# A nanobody against a DUF559 domain: reading the interface residue by residue

Our target is a DUF559 domain-containing protein from Caulobacteraceae, and the chain below may be only one domain of it.

Target sequence: MENTSDTVRNRAKRLRRTMGLSERRLWRLLRANQLDGLHFRRQHPLGPFFLDFYCHAARLVVEVDGGAHSIPGRSEQDRKRDQWLDERGVSTLRLPDHLVENDINGALFEIRRAITTRLGTTEQP

Where does the binder sit? Two stretches of the target matter most. One is a loop, Q34 to L38, with D36 at its centre. The other is helical, from N105 to L119, and offers F109, R112 and I115 as well as the apolar L108. L29, on another helix, adds a further apolar contact.

The binder is a nanobody, a single antibody domain that binds through three loops, CDR1, CDR2 and CDR3. Residues are numbered sequentially along each chain.

Starting binder sequence: QVQLVESGGGLVQAGGSLRLACIASGRTEYIWYMAWFRQAPGKEREFVAAIGQLLGRTYYGESVKGRFTISRDNAKNTVYLQMNRLKPEDTAVYFCAARLSVGPILSNPEDYDFWGQGTQVTVSS

The predicted pose of the binder on its target:
Amino acid sequence: MENTSDTVRNRAKRLRRTMGLSERRLWRLLRANQLDGLHFRRQHPLGPFFLDFYCHAARLVVEVDGGAHSIPGRSEQDRKRDQWLDERGVSTLRLPDHLVENDINGALFEIRRAITTRLGTTEQP
Amino acid sequence: QVQLVESGGGLVQAGGSLRLACIASGRTEYIWYMAWFRQAPGKEREFVAAIGQLLGRTYYGESVKGRFTISRDNAKNTVYLQMNRLKPEDTAVYFCAARLSVGPILSNPEDYDFWGQGTQVTVSS
Repeated sequence: MENTSDTVRNRAKRLRRTMGLSERRLWRLLRANQLDGLHFRRQHPLGPFFLDFYCHAARLVVEVDGGAHSIPGRSEQDRKRDQWLDERGVSTLRLPDHLVENDINGALFEIRRAITTRLGTTEQP
Repeated sequence: QVQLVESGGGLVQAGGSLRLACIASGRTEYIWYMAWFRQAPGKEREFVAAIGQLLGRTYYGESVKGRFTISRDNAKNTVYLQMNRLKPEDTAVYFCAARLSVGPILSNPEDYDFWGQGTQVTVSS
């Protein structure tokens, strides 16, 4: 029993993975409340999932989709994950890797749009 | 692709007030921050104030804090600078600027992508 916490910490450390280049570039812009003061957390745990970049104020997770290979059944896994998050009021914005790499202002625009939808309505001045 | 037009400059006595407006047109949905800068003859552009376009958080240069107020009217795509208790040292050309990027420092003119032509403010003693 005394070494259970060490084993859990080692497993958690092994599960944490190095961010890809696109994820690092995006994090440089999201960290330190740089998006008009909004706070994002990196690799935020929520239930059985780790969320790439999570903004609690907007109940929004931003994921960079940089996987070159799809895992069999990934669409169904994504659907179940999205439903689980939706039931808890959390929305997911997936950004393609190439958008982050080649058009960072476009990526920021998509993030701003998603946040605006979550925090309020675009109908209000 | 963003056009900025300032108005509201003029001559005012020390202690007086003046309200500048900056109307944005074009691809305004990409703008993260709008700002005012000013430039007196022979000096570099000085940061005056900025406002975030998502949450409306405001930021001020030390020399104007407590006297100037930046605000926005999203329905009109307009940002205002209310200048109270004006001093002769406030005499300058005031420029509206817009940036499509984010970052921890809002006071660097090099980070702003679009600029108005400026409006003259003259404060007589």

In the starting model, the binder's CDR1 (E29 to Y33) meets F109, R112 and the Q34 to D36 loop. Its CDR2 (L54 to R57) gathers around D36, and its CDR3 places V102 among L29, Q34, L35 and L108. Both the structures and the verdicts on binding are computed: a model built each interface and the interfaces were then ranked, so nothing here has been measured.

## CDR2 at the D36 loop, with CDR1 alongside

Problem, trial 1. Does the double substitution Y30P and L55F favour binding or disfavour it?

Solution. It is predicted to disfavour it, and by a wide margin. In the starting binder, Y30 in CDR1 packs against the target's F109, while L55 in CDR2 packs on D36 and L38 and makes a backbone hydrogen bond to D36. With P30 and F55, the model no longer settles on a reliable arrangement for either residue. Phenylalanine is larger than leucine and may crowd the D36 loop, but the two substitutions came together, so neither can be blamed alone. The start remains the running best.

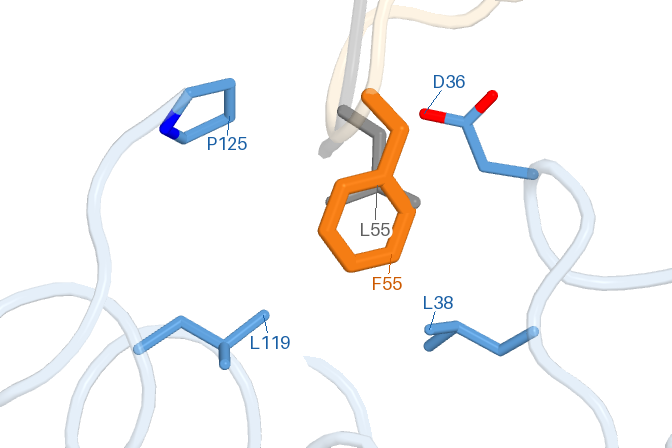
Close-up of L55F, with the old side chain in gray, the new one in orange and the target's D36, L38, L119 and P125 in blue. Each close-up shows one of several predicted models, with close polar atoms joined by dashes; some don't hold up in repeat predictions, and the text doesn't count them.

Problem, trial 2. Would swapping the running best for the G52I and L54R variant improve our hit against the target?

Solution. No, the prediction is a severe setback. Both residues are in CDR2. G52 makes only marginal contact with D36, but L54 packs on D36, L38 and I115 and hydrogen-bonds to D36 through its backbone. No dependable pose comes back for I52 or R54. One plausible reason is that R54 puts a charge where an apolar side chain had met L38 and I115. The running best stands.

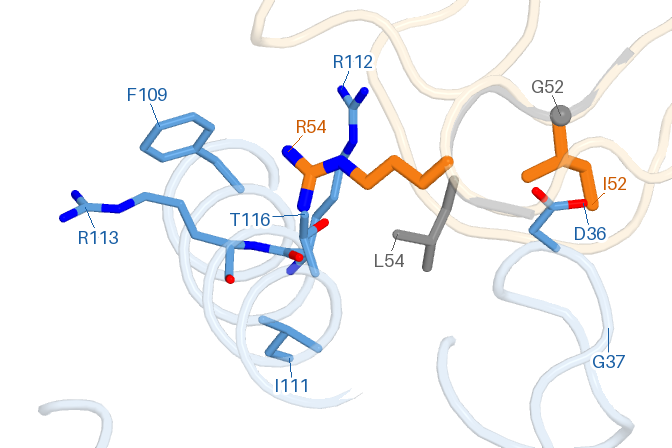
Close-up of L54R and G52I, laid onto the earlier design's pose, with the target's D36, G37, F109, I111, R112, R113 and T116.

Problem, trial 3. Evaluate the effect of Q53M on the affinity of the binder for the target.

Solution. There is no discernible effect on predicted affinity. Q53, in CDR2, only grazes D36 and R112. M53 makes a backbone hydrogen bond to R112, and L100 in CDR3 now packs on N105, but R57 gives up its packing on D36. Perhaps these gains and that loss roughly cancel. The running best is unchanged, and Q53M is not carried forward.

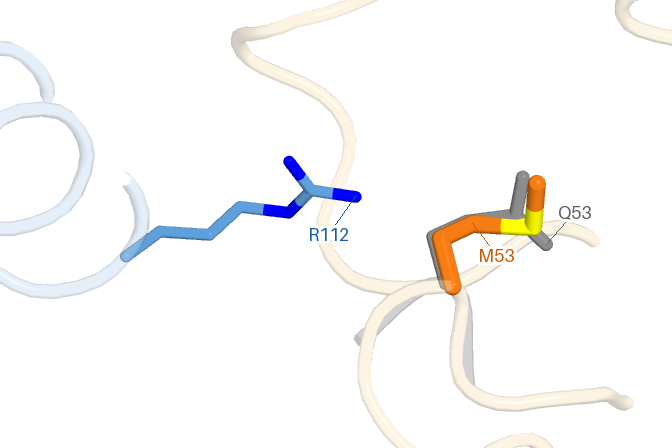
Close-up of Q53M beside the target's R112.

Problem, trial 4. Does the pair E29I and G52H make this binder a weaker binder of the target?

Solution. Yes, much weaker by prediction. E29 in CDR1 packs on F109 and hydrogen-bonds to R112 through its backbone, whereas G52 in CDR2 has little contact with anything. Neither I29 nor H52 is placed with confidence. Isoleucine removes a negative charge close to the positively charged R112, which may contribute, though H52 could be just as responsible. The running best is kept.

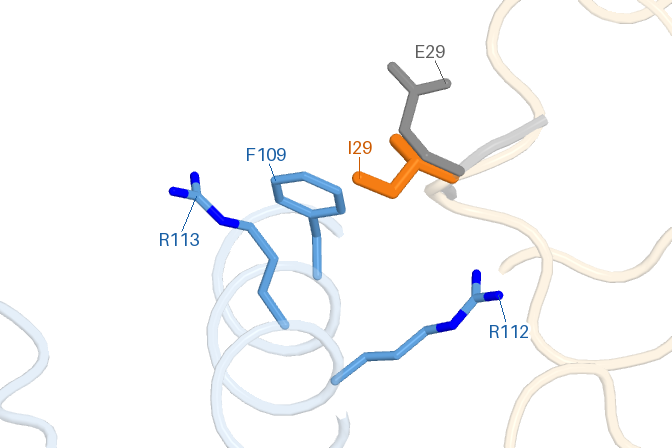
Close-up of E29I, laid onto the earlier design's pose, with the target's F109, R112 and R113.

## Apolar anchors in CDR2 and CDR3, and their CDR1 neighbours

Problem, trial 5. Which better describes the L55R and V102A variant: a stronger binder than the running best, or a weaker one?

Solution. A far weaker one, according to the prediction. L55 packs on D36 and L38, and V102 in CDR3 packs on L29, Q34, L35 and L108. With R55 and A102, the modelled contacts become unreliable at both positions. Alanine is smaller than valine and would probably fill less of the space between those leucines, but the contribution of L55R cannot be separated from it. The running best stays.

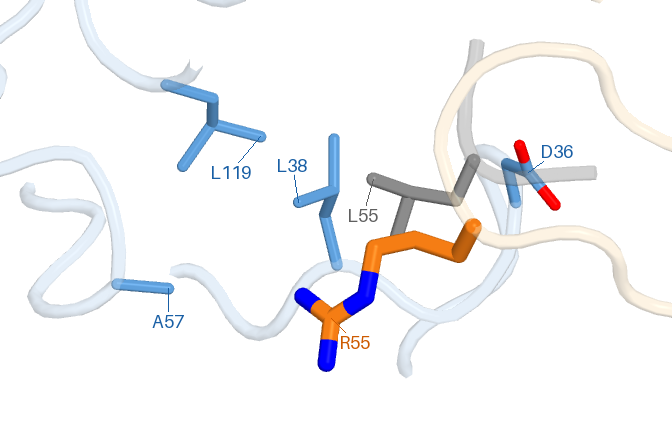
Close-up of L55R with the target's D36, L38, A57 and L119.

Problem, trial 6. Does I31L favour binding or disfavour it?

Solution. Neither, it seems; the variant is predicted to bind about as well. I31, in CDR1, holds R112 through a backbone hydrogen bond, and L31 does the same. Leucine and isoleucine are also alike in size and polarity, which probably explains why so little changes. R57 loses its packing on D36 without visible cost. I31 remains in the running best.

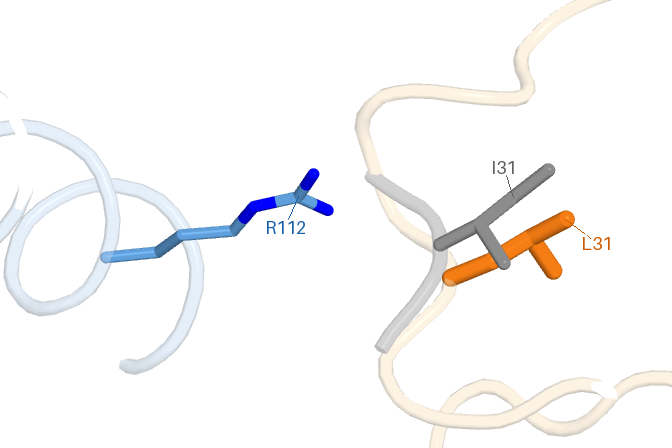
Close-up of I31L beside the target's R112.

Problem, trial 7. Would swapping the running best for the L55A and R57D variant improve our hit against the target?

Solution. No, it is a large predicted setback. L55 loses its established place against D36 and L38, and R57, which packs on D36 and G37, loses its own. Neither A55 nor D57 has a trustworthy position in the model. D57 would bring a negative charge up to the negative D36, a likely source of repulsion, though L55A may share the blame. The running best is retained.

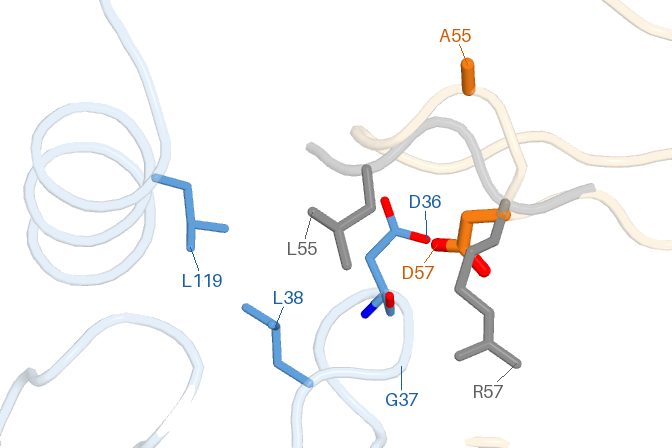
Close-up of R57D and L55A, laid onto the earlier design's pose, with the target's D36, G37, L38 and L119.

Problem, trial 8. Evaluate the effect of Y59R together with V102L on the affinity of the binder for the target.

Solution. Predicted affinity decreases, plainly but less drastically than in the collapses above. Y59, at the edge of CDR2, hardly meets D36, and R59 finds no lasting contact. L102 keeps L29, L35 and L108 but drops Q34. Elsewhere, Y30 moves from F109 to N105, Y33 loses its side-chain hydrogen bonds to the backbone of Q34 and D36, and G103 gains a backbone-to-backbone bond with Q34. The longer leucine may fit less neatly than valine, but Y59R is not ruled out. The running best does not change.

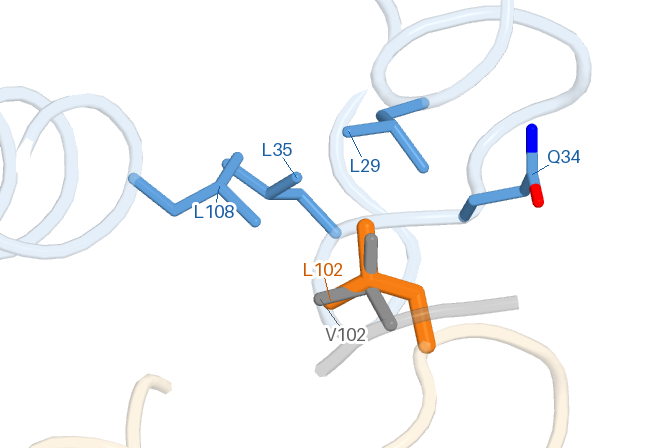
Close-up of V102L with the target's L29, Q34, L35 and L108.

Problem, trial 9. Does the pair Y33L and G103L make this binder a weaker binder of the target?

Solution. Yes, far weaker in the prediction. Y33, in CDR1, uses its side chain to hydrogen-bond to the backbone of Q34 and D36. G103, in CDR3, lies close to Q34 but scarcely touches it. Once both are leucine, neither residue has a convincing pose. Glycine has no side chain, so L103 may simply be too bulky there; the role of Y33L remains open. The running best holds.

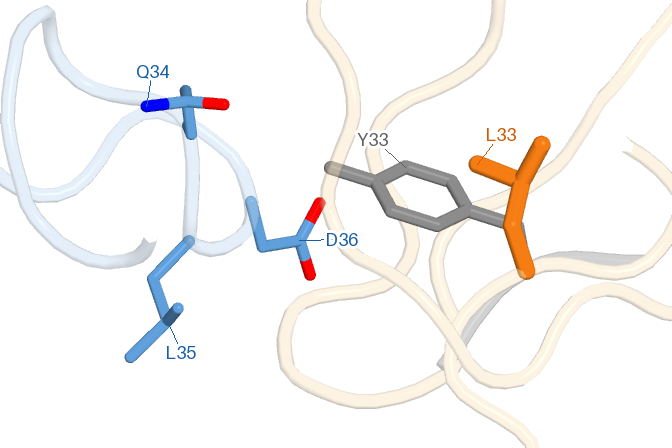
Close-up of Y33L with the target's Q34, L35 and D36.

## The CDR2 tip and the first turn of CDR1

Problem, trial 10. Which better describes the Q53M and L54I variant: a stronger binder than the running best, or a weaker one?

Solution. A stronger binder, by prediction. M53 now makes a backbone hydrogen bond to D36. I54 keeps the backbone bond that L54 had to D36 and still packs there, trading L38 and I115 for R112. Y33 also packs on D36, while R57 no longer does. Since Q53M alone made no clear difference, the gain needs L54I, either by itself or in combination; no trial tells us which. The chemistry at 54 stays apolar, which may be why the exchange is tolerated. M53 and I54 both enter the running best.

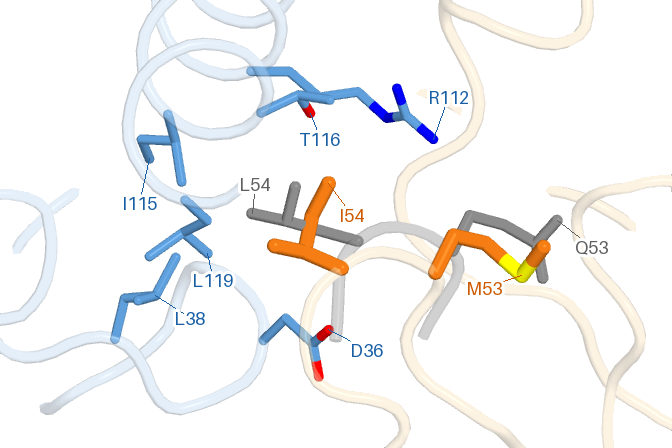
Close-up of L54I and Q53M with the target's D36, L38, R112, I115, T116 and L119.

Problem, trial 11. Does the pair E29W and G56K favour binding or disfavour it?

Solution. It strongly disfavours it, the model predicts. W29 retains both contacts of E29, the packing on F109 and the backbone hydrogen bond to R112. The visible loss is in CDR2, where G56 had a backbone hydrogen bond to D36 and K56 makes only faint contact. A long side chain in place of glycine may force the loop away, although E29W could also be contributing. Neither substitution is kept.

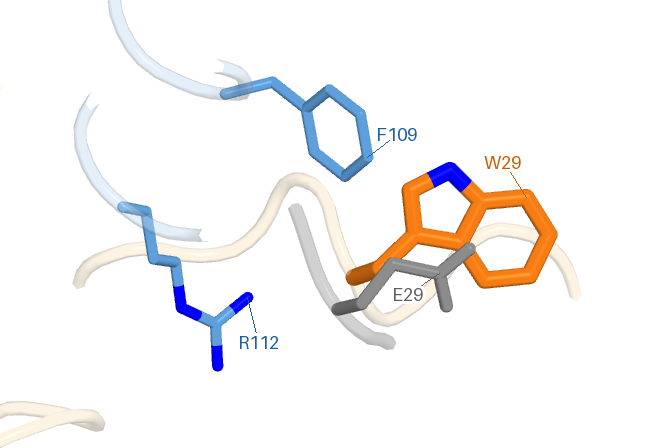
Close-up of E29W with the target's F109 and R112.

Problem, trial 12. Would swapping the running best for the I31P and G56Y variant improve our hit against the target?

Solution. No, a heavy setback is predicted. I31 and G56 each contribute a backbone hydrogen bond, to R112 and D36 respectively, and the model can vouch for neither once they become P31 and Y56. Tyrosine's bulk at a glycine position is one possible cause, but the pair cannot be untangled. The running best is untouched.

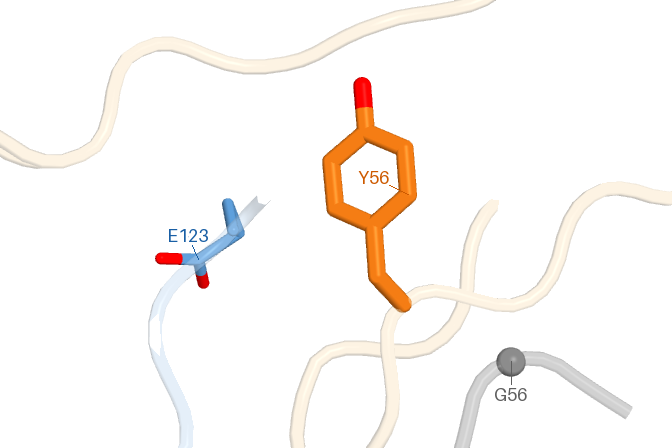
Close-up of G56Y with the target's E123.

## CDR1 against F109, R112 and D36

Problem, trial 13. Evaluate the effect of E29D with Y30R on the affinity of the binder for the target.

Solution. Predicted affinity increases. D29 packs on F109 and hydrogen-bonds to R112 through its backbone, just as E29 did, and R30 packs on F109, just as Y30 did. The listed contacts are the same before and after, so they do not explain the gain. Nor can we say which substitution supplies it. D29 and R30 join M53 and I54 in the running best.

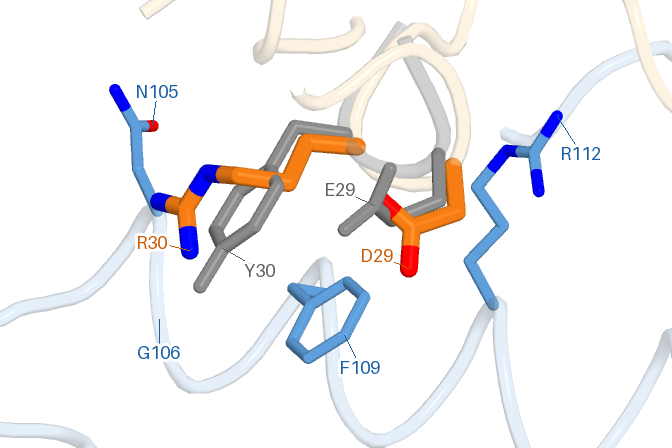
Close-up of Y30R and E29D with the target's N105, G106, F109 and R112.

Problem, trial 14. Does the pair I31E and W32Y make this binder a weaker binder of the target?

Solution. Yes, much weaker in the model's estimate. W32 is a broad contact: it packs on L35, L108 and R112, and its side chain hydrogen-bonds to the backbone of L108. I31 adds its backbone bond to R112. Both contacts become uncertain with E31 and Y32. Tyrosine is smaller than tryptophan and may cover less of the apolar surface, though I31E might matter as much. The running best remains in place.

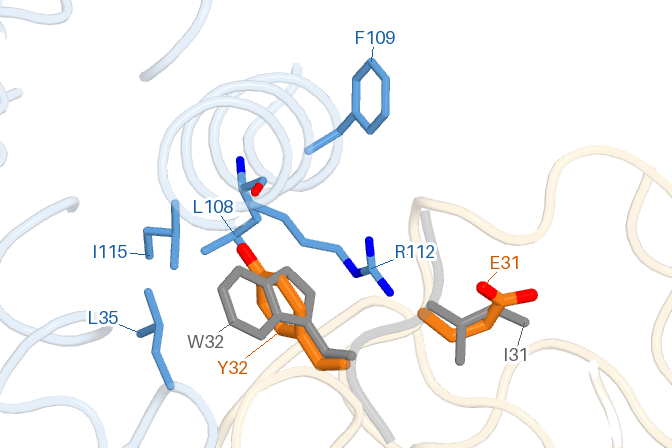
Close-up of W32Y and I31E, laid onto the earlier design's pose, with the target's L35, L108, F109, R112 and I115.

Problem, trial 15. Which better describes the Y33F variant: a stronger binder than the running best, or a weaker one?

Solution. A stronger binder, it is predicted, and here a single substitution accounts for the result. Y33 packs on D36 and hydrogen-bonds through its side chain to the backbone of Q34 and D36. F33 gives up those bonds and keeps the packing. Meanwhile L55 gains packing on G37, and R57 gains a backbone hydrogen bond to D36. The aromatic ring therefore seems to matter more here than the polar hydroxyl. F33 is carried forward.

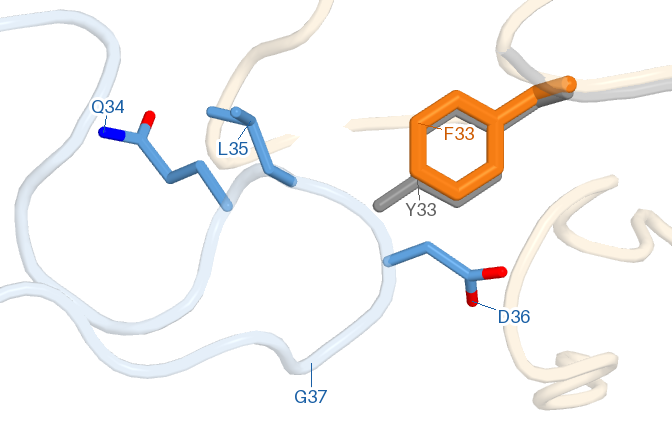
Close-up of Y33F with the target's Q34, L35, D36 and G37.

## CDR3 beside Q34 and N105, and the CDR1 aromatics

Problem, trial 16. Does G103I favour binding or disfavour it?

Solution. It strongly disfavours it, by prediction, and again only one residue has changed. I103 packs on Q34, which G103 scarcely touched, but V102 loses its own packing on Q34. An extra contact is evidently no guarantee of a better interface. The likely problem is size: a branched side chain where there was none. G103 stays in the running best.

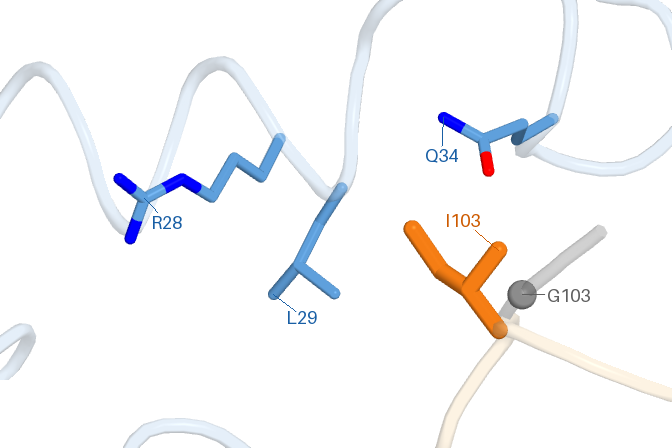
Close-up of G103I with the target's R28, L29 and Q34.

Problem, trial 17. Would swapping the running best for the R27N and L100K variant improve our hit against the target?

Solution. No, the predicted setback is large. Yet R27, in CDR1, only brushes F109, and L100, in CDR3, has slight contact with N105 and L108. Neither N27 nor K100 is confidently placed. Contacts this small do not explain so great a fall, and the pair leaves the cause unassigned. The running best is kept.

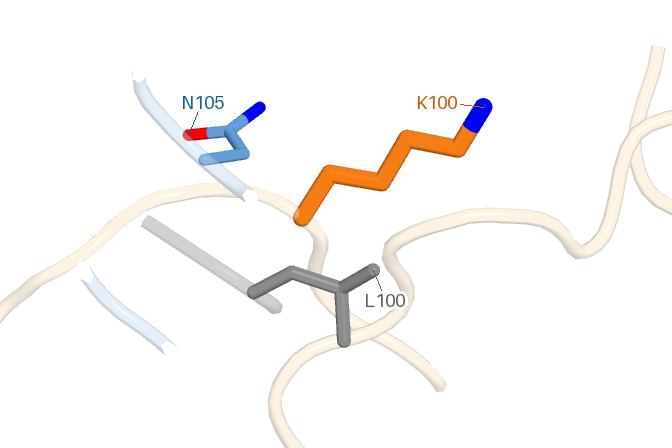
Close-up of L100K beside the target's N105.

Problem, trial 18. Evaluate the effect of W32T with F33I on the affinity of the binder for the target.

Solution. Predicted affinity decreases sharply. W32 had packed on L35, L108 and R112 and bonded to the backbone of L108, while F33 had packed on D36. The model gives no firm placement to T32 or I33. Two aromatic rings disappear at once, which probably strips away much of the packing, but their separate shares are unknown. The running best survives.

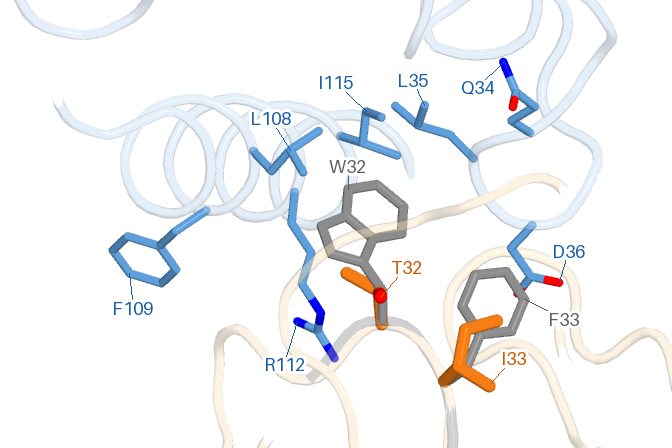
Close-up of W32T and F33I, laid onto the earlier design's pose, with the target's Q34, L35, D36, L108, F109, R112 and I115.

## What this target wants from a binder

The overall best is the variant reached with Y33F. It carries E29D, Y30R, Y33F, Q53M and L54I, and is predicted to be far better than the start, with a confidently modelled interface.

Final binder sequence: QVQLVESGGGLVQAGGSLRLACIASGRTDRIWFMAWFRQAPGKEREFVAAIGMILGRTYYGESVKGRFTISRDNAKNTVYLQMNRLKPEDTAVYFCAARLSVGPILSNPEDYDFWGQGTQVTVSS

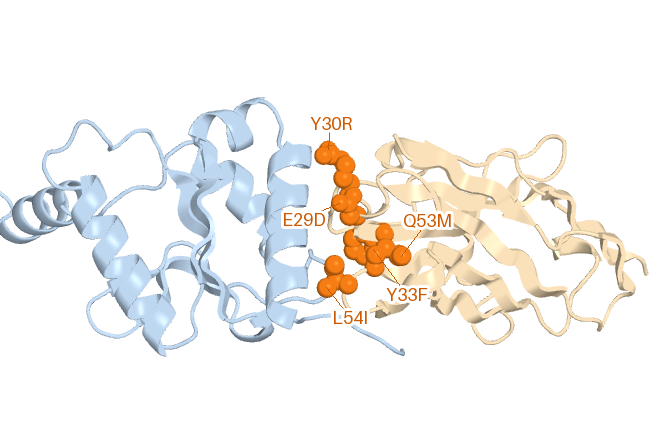
The whole final complex, with the target in pale blue, the binder in pale orange and the side chains that differ from the start as orange spheres.

What do the predictions favour? Around D36, they favour a closely fitted CDR2. Position 54 works with an apolar side chain, leucine or better isoleucine alongside M53, and the variant with arginine there fails. L55 is best left alone: phenylalanine, arginine and alanine all appear in failed pairs. G56 should probably stay glycine, since lysine and tyrosine both coincide with large losses. R57 is worth keeping, with some doubt, because aspartate was tried only alongside L55A.

Against F109 and R112, aspartate at 29 and arginine at 30 do well together. Isoleucine or tryptophan at 29 appears only in failing pairs, so an acidic residue is the safer choice. Position 31 accepts isoleucine or leucine; proline and glutamate look risky, though neither was tested alone.

For the apolar patch of L29, L35 and L108, keep W32 and V102. Every variant that changes either one is predicted to be worse, always with a second substitution present. At 33, phenylalanine is the clearest positive lesson, because it was tested alone: keep the ring and do without the hydroxyl. At 103, the clearest warning is to avoid bulk, since isoleucine alone is enough to spoil the prediction.